The target is a bacterial acyl carrier protein, a small protein of the kind that holds growing acyl chains during biosynthesis.

Target sequence: MKGSLDNQFKKELKQLIIDSCDIPLSADDFDDTKPLFGPQSFANLDSLDALQIAMAVQKKYNVVINDSKELRRVSDSLNSFADFLKPE

The site is a helix with the loops on either side. It runs from an acidic end at Asp46 and Asp49, past the hydrophobic Leu48, Leu51, Ala54 and Met55, to the polar Gln58 and Asn66.

The binder is a nanobody, numbered sequentially and not by an antibody scheme. Its starting sequence is: QVQLVESGGGLVQAGGSLRLSCAASGSFSIILAMGWYRQAPGKQRELVAVIADDGEIRYADSVEGRSTISSDNAKNTVYLQLSSLKPEDTAVYYCNAFAVMNTPTGPMEQYWGQGTQVTVSS

Predicted structure:
Amino acid sequence: MKGSLDNQFKKELKQLIIDSCDIPLSADDFDDTKPLFGPQSFANLDSLDALQIAMAVQKKYNVVINDSKELRRVSDSLNSFADFLKPE
Amino acid sequence: QVQLVESGGGLVQAGGSLRLSCAASGSFSIILAMGWYRQAPGKQRELVAVIADDGEIRYADSVEGRSTISSDNAKNTVYLQLSSLKPEDTAVYYCNAFAVMNTPTGPMEQYWGQGTQVTVSS
Repeated sequence: MKGSLDNQFKKELKQLIIDSCDIPLSADDFDDTKPLFGPQSFANLDSLDALQIAMAVQKKYNVVINDSKELRRVSDSLNSFADFLKPE
Repeated sequence: QVQLVESGGGLVQAGGSLRLSCAASGSFSIILAMGWYRQAPGKQRELVAVIADDGEIRYADSVEGRSTISSDNAKNTVYLQLSSLKPEDTAVYYCNAFAVMNTPTGPMEQYWGQGTQVTVSS
């Protein structure tokens, strides 16, 4: 089951992002369809937040992220990021 | 491996200034960000400043307006100019870097220096 179709996986991913970036919001406030990064994003995350998130997901999901631009490209939304981390 | 070497710490009077330097060396393809954290006795390590390879900069509120971070990418070196120093700035200052190892599939790794003591007397 792709990550975007797995509500429990998305909930865990949201919490990881919130904890990694110290966001003062809850996972329930998260909009799965909005951009993760930039001024139109859920929490206005920047390139430094992207590095923190990359470190956290590499550790938790055993993925390799070695380019902050690739992280931003696969993270158009929480749904696209979830599918990147859990393609099946 | 990546090694980070700090310099520039020391004893300074309140109101004074210091310039910290940190040079990165080792087997990496790119440094994605470099910065500074500090830890005072009995306190948690906290961010001071960080600069990313795209030029994005973040300062902690406690040093904003009194610090300037800059980088020399040709030398893989980051600098932190601290001014208007207060006794509360007394801490060990640690260099930090996010770097990608020099391999086709190298992961992003975080590296720390040994720290340099900054002591601000009143």

Its CDR2 covers the acidic end, CDR1 touches the middle, and CDR3 reaches from the middle to the target's Asn66. All structures here are computed, and every verdict on binding comes from prediction, not measurement. Each design is built on the current lead, the best design so far, and compared with it.

## Design 1: R58M+M108V

The binder's Arg58, in CDR2, forms salt bridges with the target's Asp46 and Asp49 and touches Leu48. Met108, in CDR3, lies against the target's Leu51, Ala54 and Met55, with a backbone hydrogen bond to Gln58. Together the swaps are expected to make little difference, so the starting design remains the lead. Met58 touches the target's Asp46 and Leu48 without salt bridges, while Val108 meets Met55 and Asn66 and keeps the backbone bond. New contacts from the binder's Phe98 and Pro104 may offset the losses.

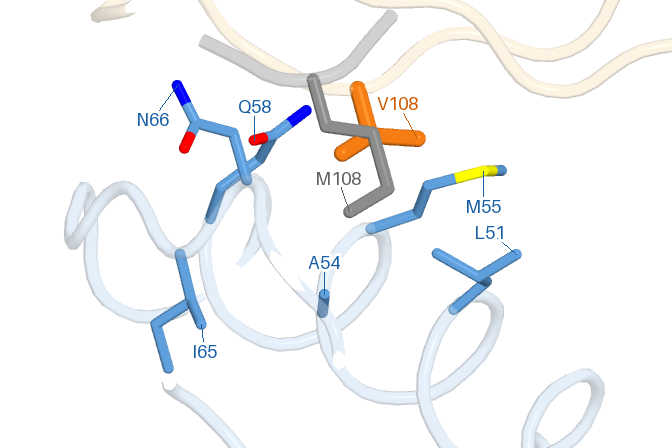
M108V, with the old side chain gray, the new one orange, and target residues including Leu51, Met55 and Asn66 blue. Throughout, dashed lines are the polar contacts of just the one model drawn; a bond that most other predictions lack is treated as absent in the text.

## Design 2: F98I+P107L

In CDR3, Phe98 rests on the target's Leu51 and Met55, and Pro107 only grazes Gln58 and Val64. This pair is expected to help and becomes the current lead. Ile98 keeps the same hydrophobic partners and Leu107 settles against the target's Gln58, although the binder's Val100 and Gly106 lose hold of Asn66. A better fit along the helix is plausible, but neither swap can be credited alone.

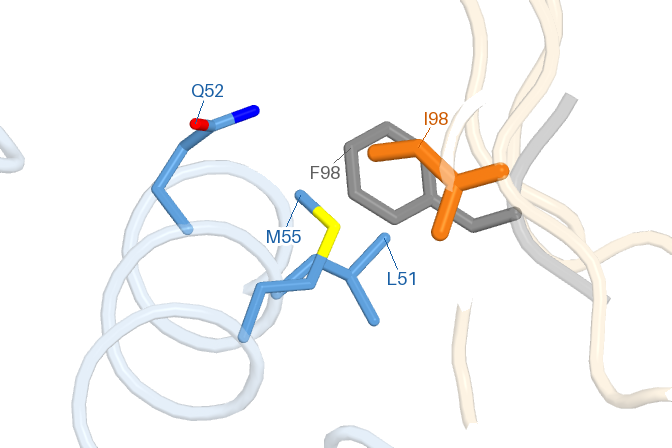
F98I beside the target's Leu51, Gln52 and Met55.

## Design 3: M108L

In the current lead, Met108 touches the target's Leu51, Ala54, Met55 and Asp67 and bonds to Gln58 through its backbone. Leucine here is expected to help, and it is carried forward. It keeps the target's Ala54, Met55 and Gln58 and adds Asn66, which the binder's Val100 and Gly106 also regain. The shorter, branched side chain probably fills this hydrophobic spot while letting CDR3 sit closer to the target's loop.

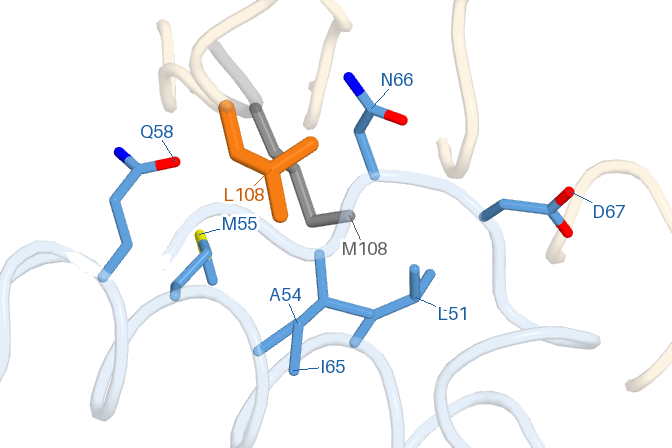
M108L among the target's Ala54, Met55, Gln58 and Asn66.

## Design 4: V100L+L108F

Both Val100 and Leu108 in CDR3 contact the target's Asn66, and Leu108 also covers Ala54 and Met55. Enlarging both is expected to hurt badly, and the lead stands. Phe108 stays on the helix but meets the target's Ile65 and Asp67 in place of Asn66. Leu100 hardly reaches the target, and the binder's Gly106 loses its backbone bond to Asn66. The added bulk may push CDR3 off that loop.

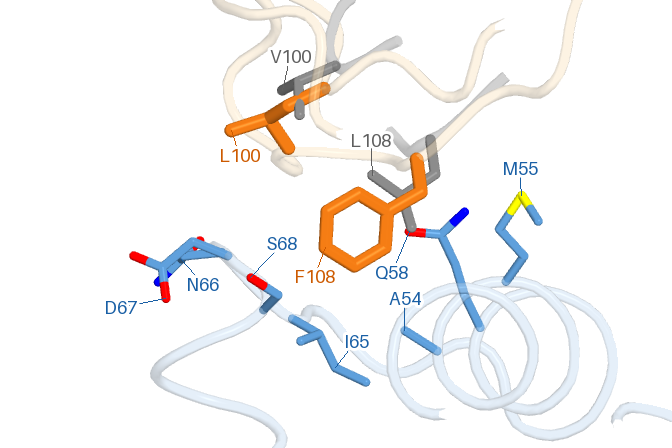
L108F and V100L near the target's Met55, Ile65, Asn66 and Asp67.

## Design 5: L108N

Leu108 presents a nonpolar side chain to the target's Ala54, Met55 and Asn66. The swap to asparagine is expected to hurt and is dropped. Asn108 gains hydrogen bonds to the target's Gln58, Asn66 and the Ile65 backbone, but its close packing shrinks to Met55. Those bonds probably fail to repay the cost of stripping water from an amide and losing hydrophobic contact.

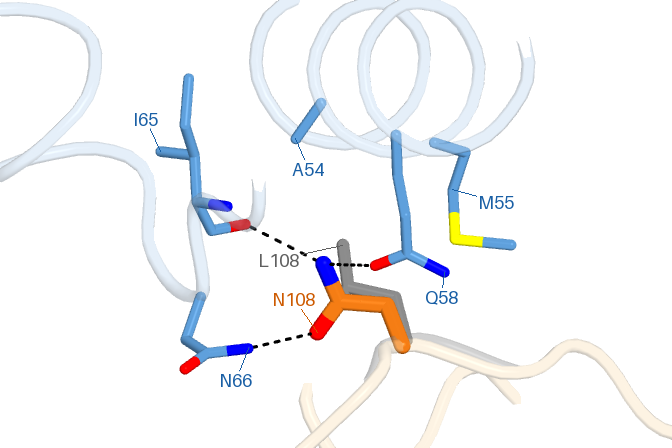
L108N with the target's Met55, Gln58, Ile65 and Asn66.

## Design 6: L32W

Leu32, in CDR1, leans on the target's Leu51. Tryptophan in its place is expected to hurt a great deal, so leucine stays. Trp32 spreads over the target's Ala50, Leu51, Ala54, Asp67 and Ser68, while the binder's Gly106 and Leu108 lose Asn66. The large ring seems to win its contacts by dislodging CDR3, much the same loss as in design 4.

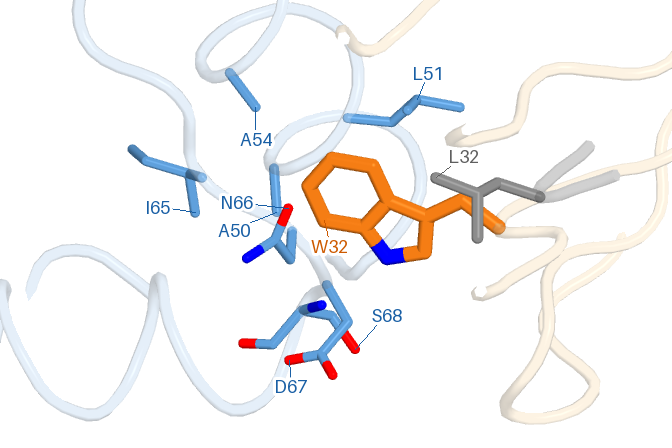
L32W against the target's Ala50, Leu51, Ala54, Asp67 and Ser68.

## Design 7: I51L

The binder's Ile51, in CDR2, only brushes the target's Leu48. No real change is expected from this swap, and it is not kept. The new leucine has no lasting contact with the target, so the position probably contributes little directly.

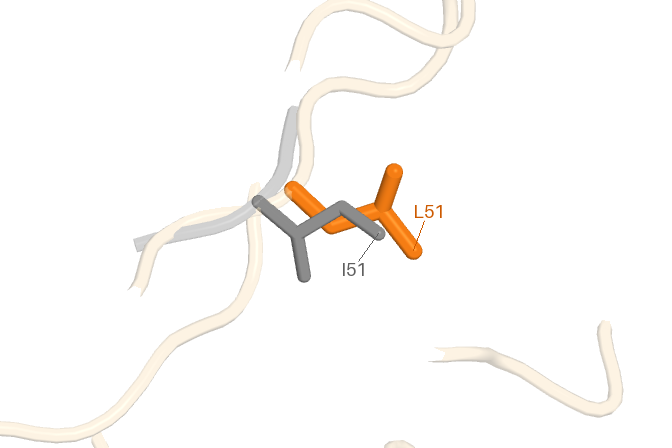
I51L, with no target residue near enough to be drawn.

## Design 8: E56A+V100L

Glu56, in CDR2, touches the target's Asp46 and Leu48, bringing its negative charge close to that of Asp46. Val100 touches the target's Asn66. The combination is expected to hurt, leaving the lead unchanged. Ala56 removes the charge conflict but retains only the Leu48 contact, and Leu100 still meets Asn66. Either the lost contact or the larger residue at 100 could be responsible.

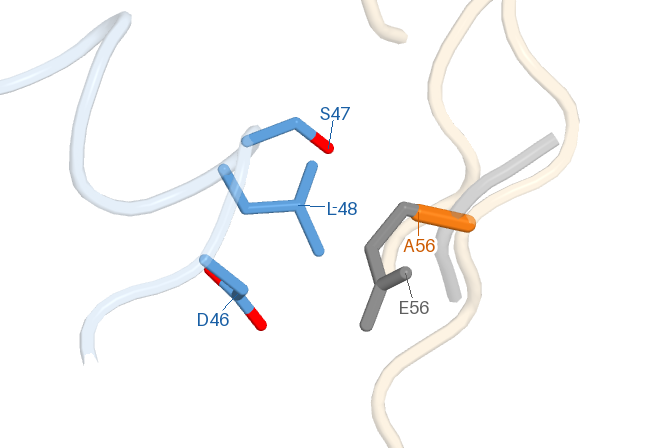
E56A beside the target's Asp46, Ser47 and Leu48.

## Design 9: T105H

Thr105, in CDR3, skims the target's Val64 and Asn66. Histidine is expected to leave binding about where it is, and the lead keeps threonine. His105 is just as loosely engaged, which suggests that this side chain lies outside the working interface.

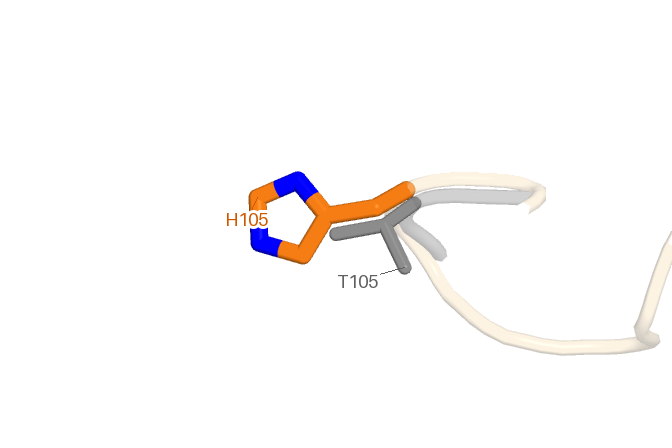
T105H, with no target residue close enough to show.

## Design 10: D54E+L107V

Asp54, in CDR2, hydrogen-bonds to the target's Ser47, and Leu107 lies against Gln58. The expected effect is neutral, and neither swap is adopted. The longer Glu54 bonds to the target's Ser68 instead, Val107 keeps Gln58, and the binder's Ala52 slips off Leu48. Trading one serine for another may come out roughly even.

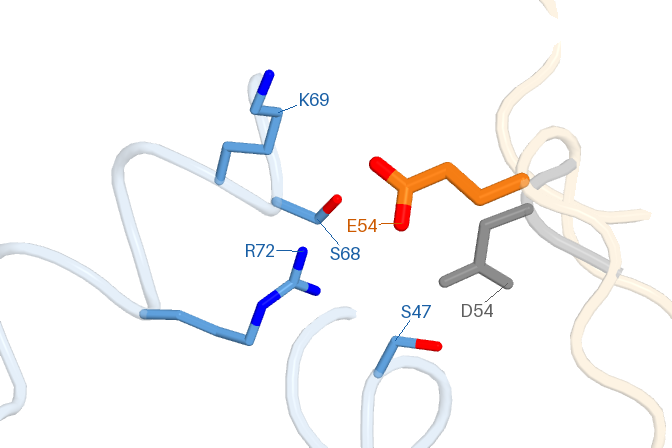
D54E with the target's Ser47, Ser68, Lys69 and Arg72.

## Design 11: E56I+L107A

Glu56 sits against the target's Leu48 and the like-charged Asp46, while Leu107 contacts Gln58. These swaps are expected neither to help nor to hurt, so the lead holds. Ile56 touches only the target's Leu48, and Ala107 scarcely reaches Gln58 or Val64. Relief of repulsion may balance the lost packing, or both changes may simply matter little.

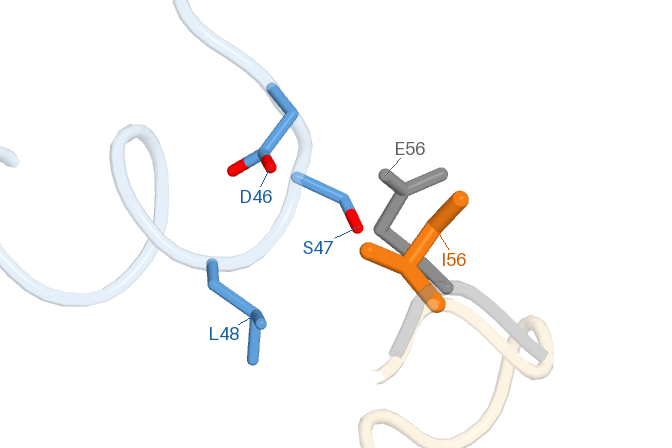
E56I next to the target's Asp46, Ser47 and Leu48.

## Design 12: R58Y+L108F

Arg58 pairs with the target's Asp46 and Asp49, and Leu108 fits against Ala54, Met55 and Asn66. Putting aromatics at both is expected to hurt severely, and the design is set aside. The modelled complex is too uncertain for its contacts to be read. Phe108 is shared with design 4, which casts suspicion on it, though it is never tested alone.

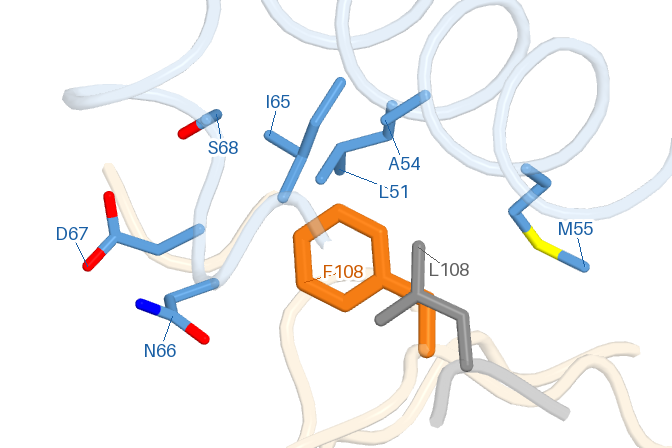
L108F with the target's Leu51, Ala54, Met55 and Asn66, in an uncertain model.

## Design 13: R58D

Arg58 offers a positive charge to the target's Asp46 and Asp49, and its long stem touches Leu48. Reversing the charge is expected to hurt, so arginine stays. Asp58 makes no salt bridges and is almost out of reach of Leu48. Since neutral methionine is tolerated in design 1, alongside another swap, the cost may come from a short acid facing an acidic patch as much as from the missing bridges.

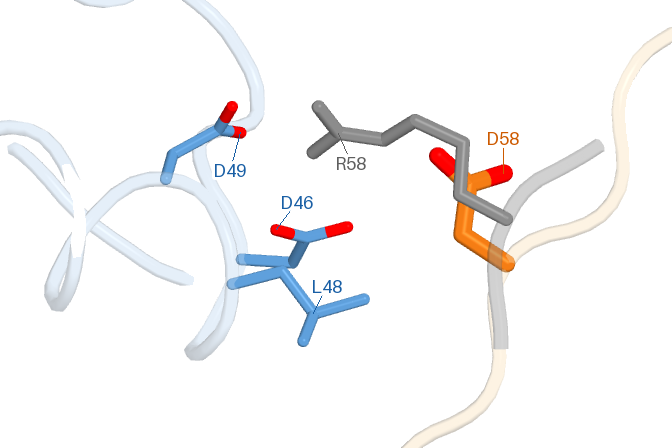
R58D facing the target's Asp46, Leu48 and Asp49.

## Design 14: I57R+I98Q

Ile57, in CDR2, has only a glancing contact with the target's Leu48, while Ile98 in CDR3 rests on Met55. The pair is expected to hurt and is not carried forward. Arg57 remains peripheral. Gln98 keeps the target's Met55 and hydrogen-bonds to Gln52, but the binder's Leu108 loses Ala54 and Asn66. A polar group at 98 may unsettle the hydrophobic cluster, although Arg57 cannot be ruled out.

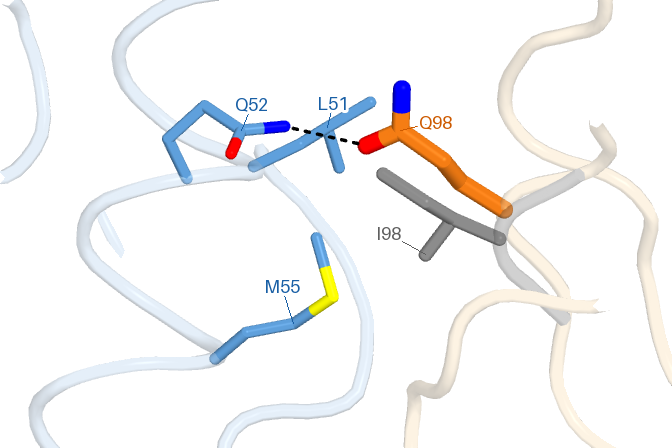
I98Q near the target's Leu51, Gln52 and Met55.

## Design 15: V50A+E56T

In CDR2, Val50 and Glu56 both touch the target's Leu48, with Glu56 also close to the acidic Asp46. Making both smaller is expected to help, and this design takes over as the current lead. Ala50 still meets the target's Leu48, and Thr56 fits against Asp46, Ser47 and Leu48. Threonine sheds the charge while keeping the Asp46 contact that alanine and isoleucine lose. That may explain the gain, but Ala50 could also give Leu48 useful room.

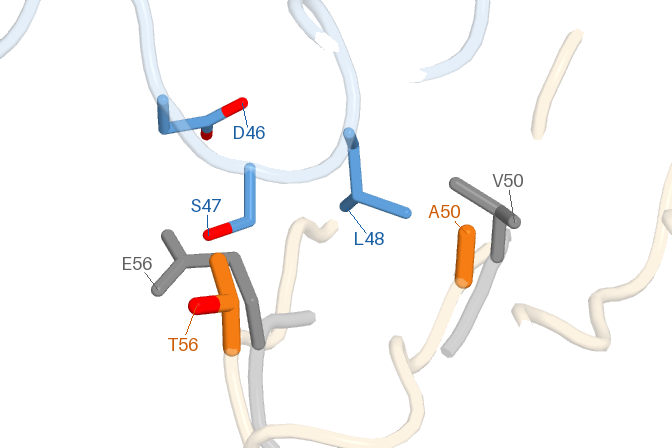
E56T and V50A around the target's Asp46, Ser47 and Leu48.

## Design 16: V100R

Val100, in CDR3, sits against the target's Asn66. With arginine, binding is expected to stay much the same, and valine is retained. Arg100 forms a salt bridge with the target's Asp67 and a hydrogen bond to the Asn66 backbone. The binder's Thr105 and Leu107 gain contacts too, but Leu108 loses the target's Ala54. Polar bonds at the rim probably add little because water competes for them.

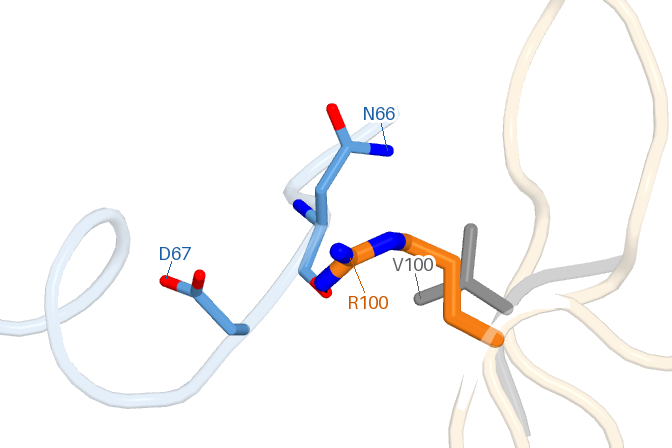
V100R with the target's Asn66 and Asp67.

## Design 17: D53K

Asp53, in CDR2, has no consistent contact with the target. This charge reversal is expected to have no appreciable effect, and the lead is unchanged. Lys53 finds no partner either, so it is probably too far from the target's acids for its charge to matter.

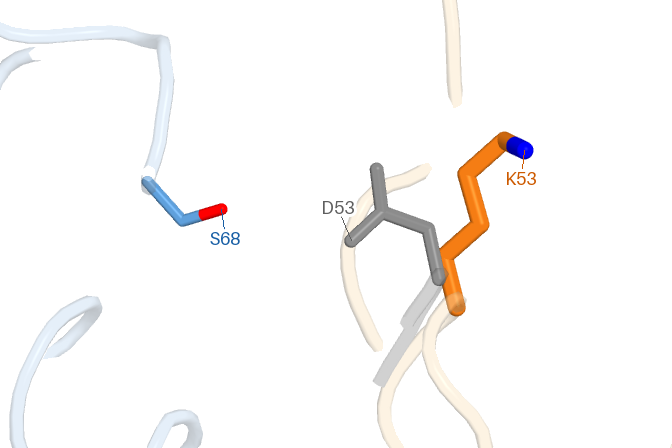
D53K near the target's Ser68.

## Design 18: A52F+L107F

Ala52, in CDR2, touches the target's Leu48, and Leu107 in CDR3 touches Gln58. Phenylalanine at both is expected to hurt, so the design is not kept. Phe52 reaches the target's Ser47, Leu48 and Leu51, but the binder's Ala50 loses Leu48, Asp54 loses Ser47, and Thr56 loses Asp46. Phe107 makes only faint contact. The ring at 52 may crowd its neighbors off the target, though the swaps are not tested separately.

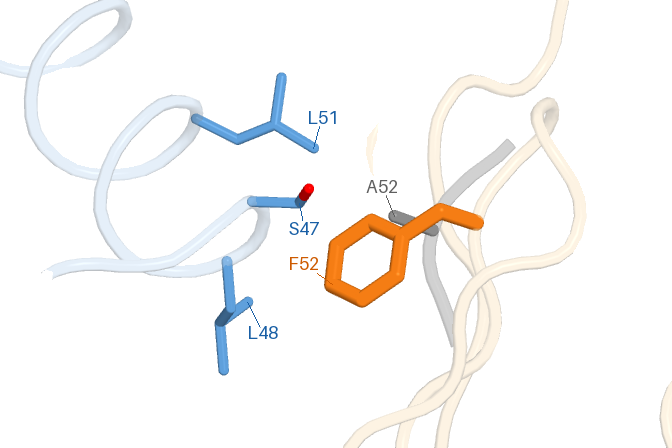
A52F against the target's Ser47, Leu48 and Leu51.

## The final design and what the target wants

The best design overall is design 15, which carries V50A+E56T+F98I+P107L+M108L. It is expected to bind far better than the starting nanobody, with moderate confidence in the modelled interface.

Final sequence: QVQLVESGGGLVQAGGSLRLSCAASGSFSIILAMGWYRQAPGKQRELVAAIADDGTIRYADSVEGRSTISSDNAKNTVYLQLSSLKPEDTAVYYCNAIAVMNTPTGLLEQYWGQGTQVTVSS

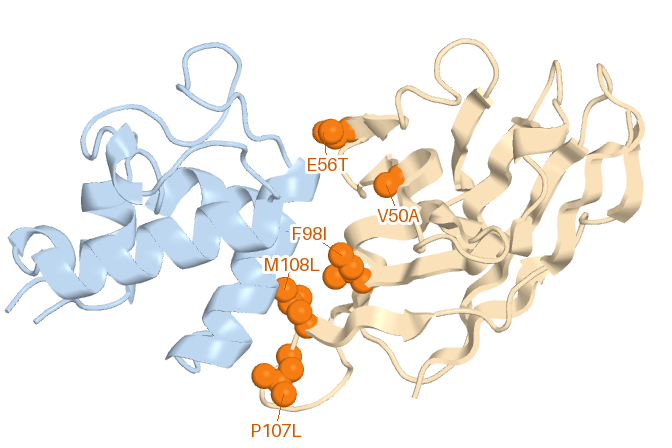
The whole final complex, with the target pale blue, the binder pale orange, and the side chains that differ from the start as orange spheres.

The predictions favor medium-sized aliphatic side chains along the target's helix: the binder's Leu32 on Leu51, Ile98 on Met55, and Leu108 on Ala54 and Met55. Leucine at 108 has the clearest support, outdoing both methionine and asparagine in single swaps. They also favor a CDR3 that keeps its backbone bonds to the target's Gln58 and Asn66.

At the acidic end, the predictions favor small residues at binder positions 50 and 52 around the target's Leu48, and an uncharged threonine at 56, though this evidence comes from paired swaps. Arg58 suits the target's Asp46 and Asp49, without being shown to be essential. Binder positions 51, 53 and 105 appear to matter little, and 54 and 107 tolerate some variation.

The predictions argue against an acid at binder position 58, a polar side chain at 108 and perhaps 98, and new aromatic bulk at 32 and probably at 52 and 108. On this target, added contacts tend to bring no predicted benefit when they displace the neighboring residues that already fit.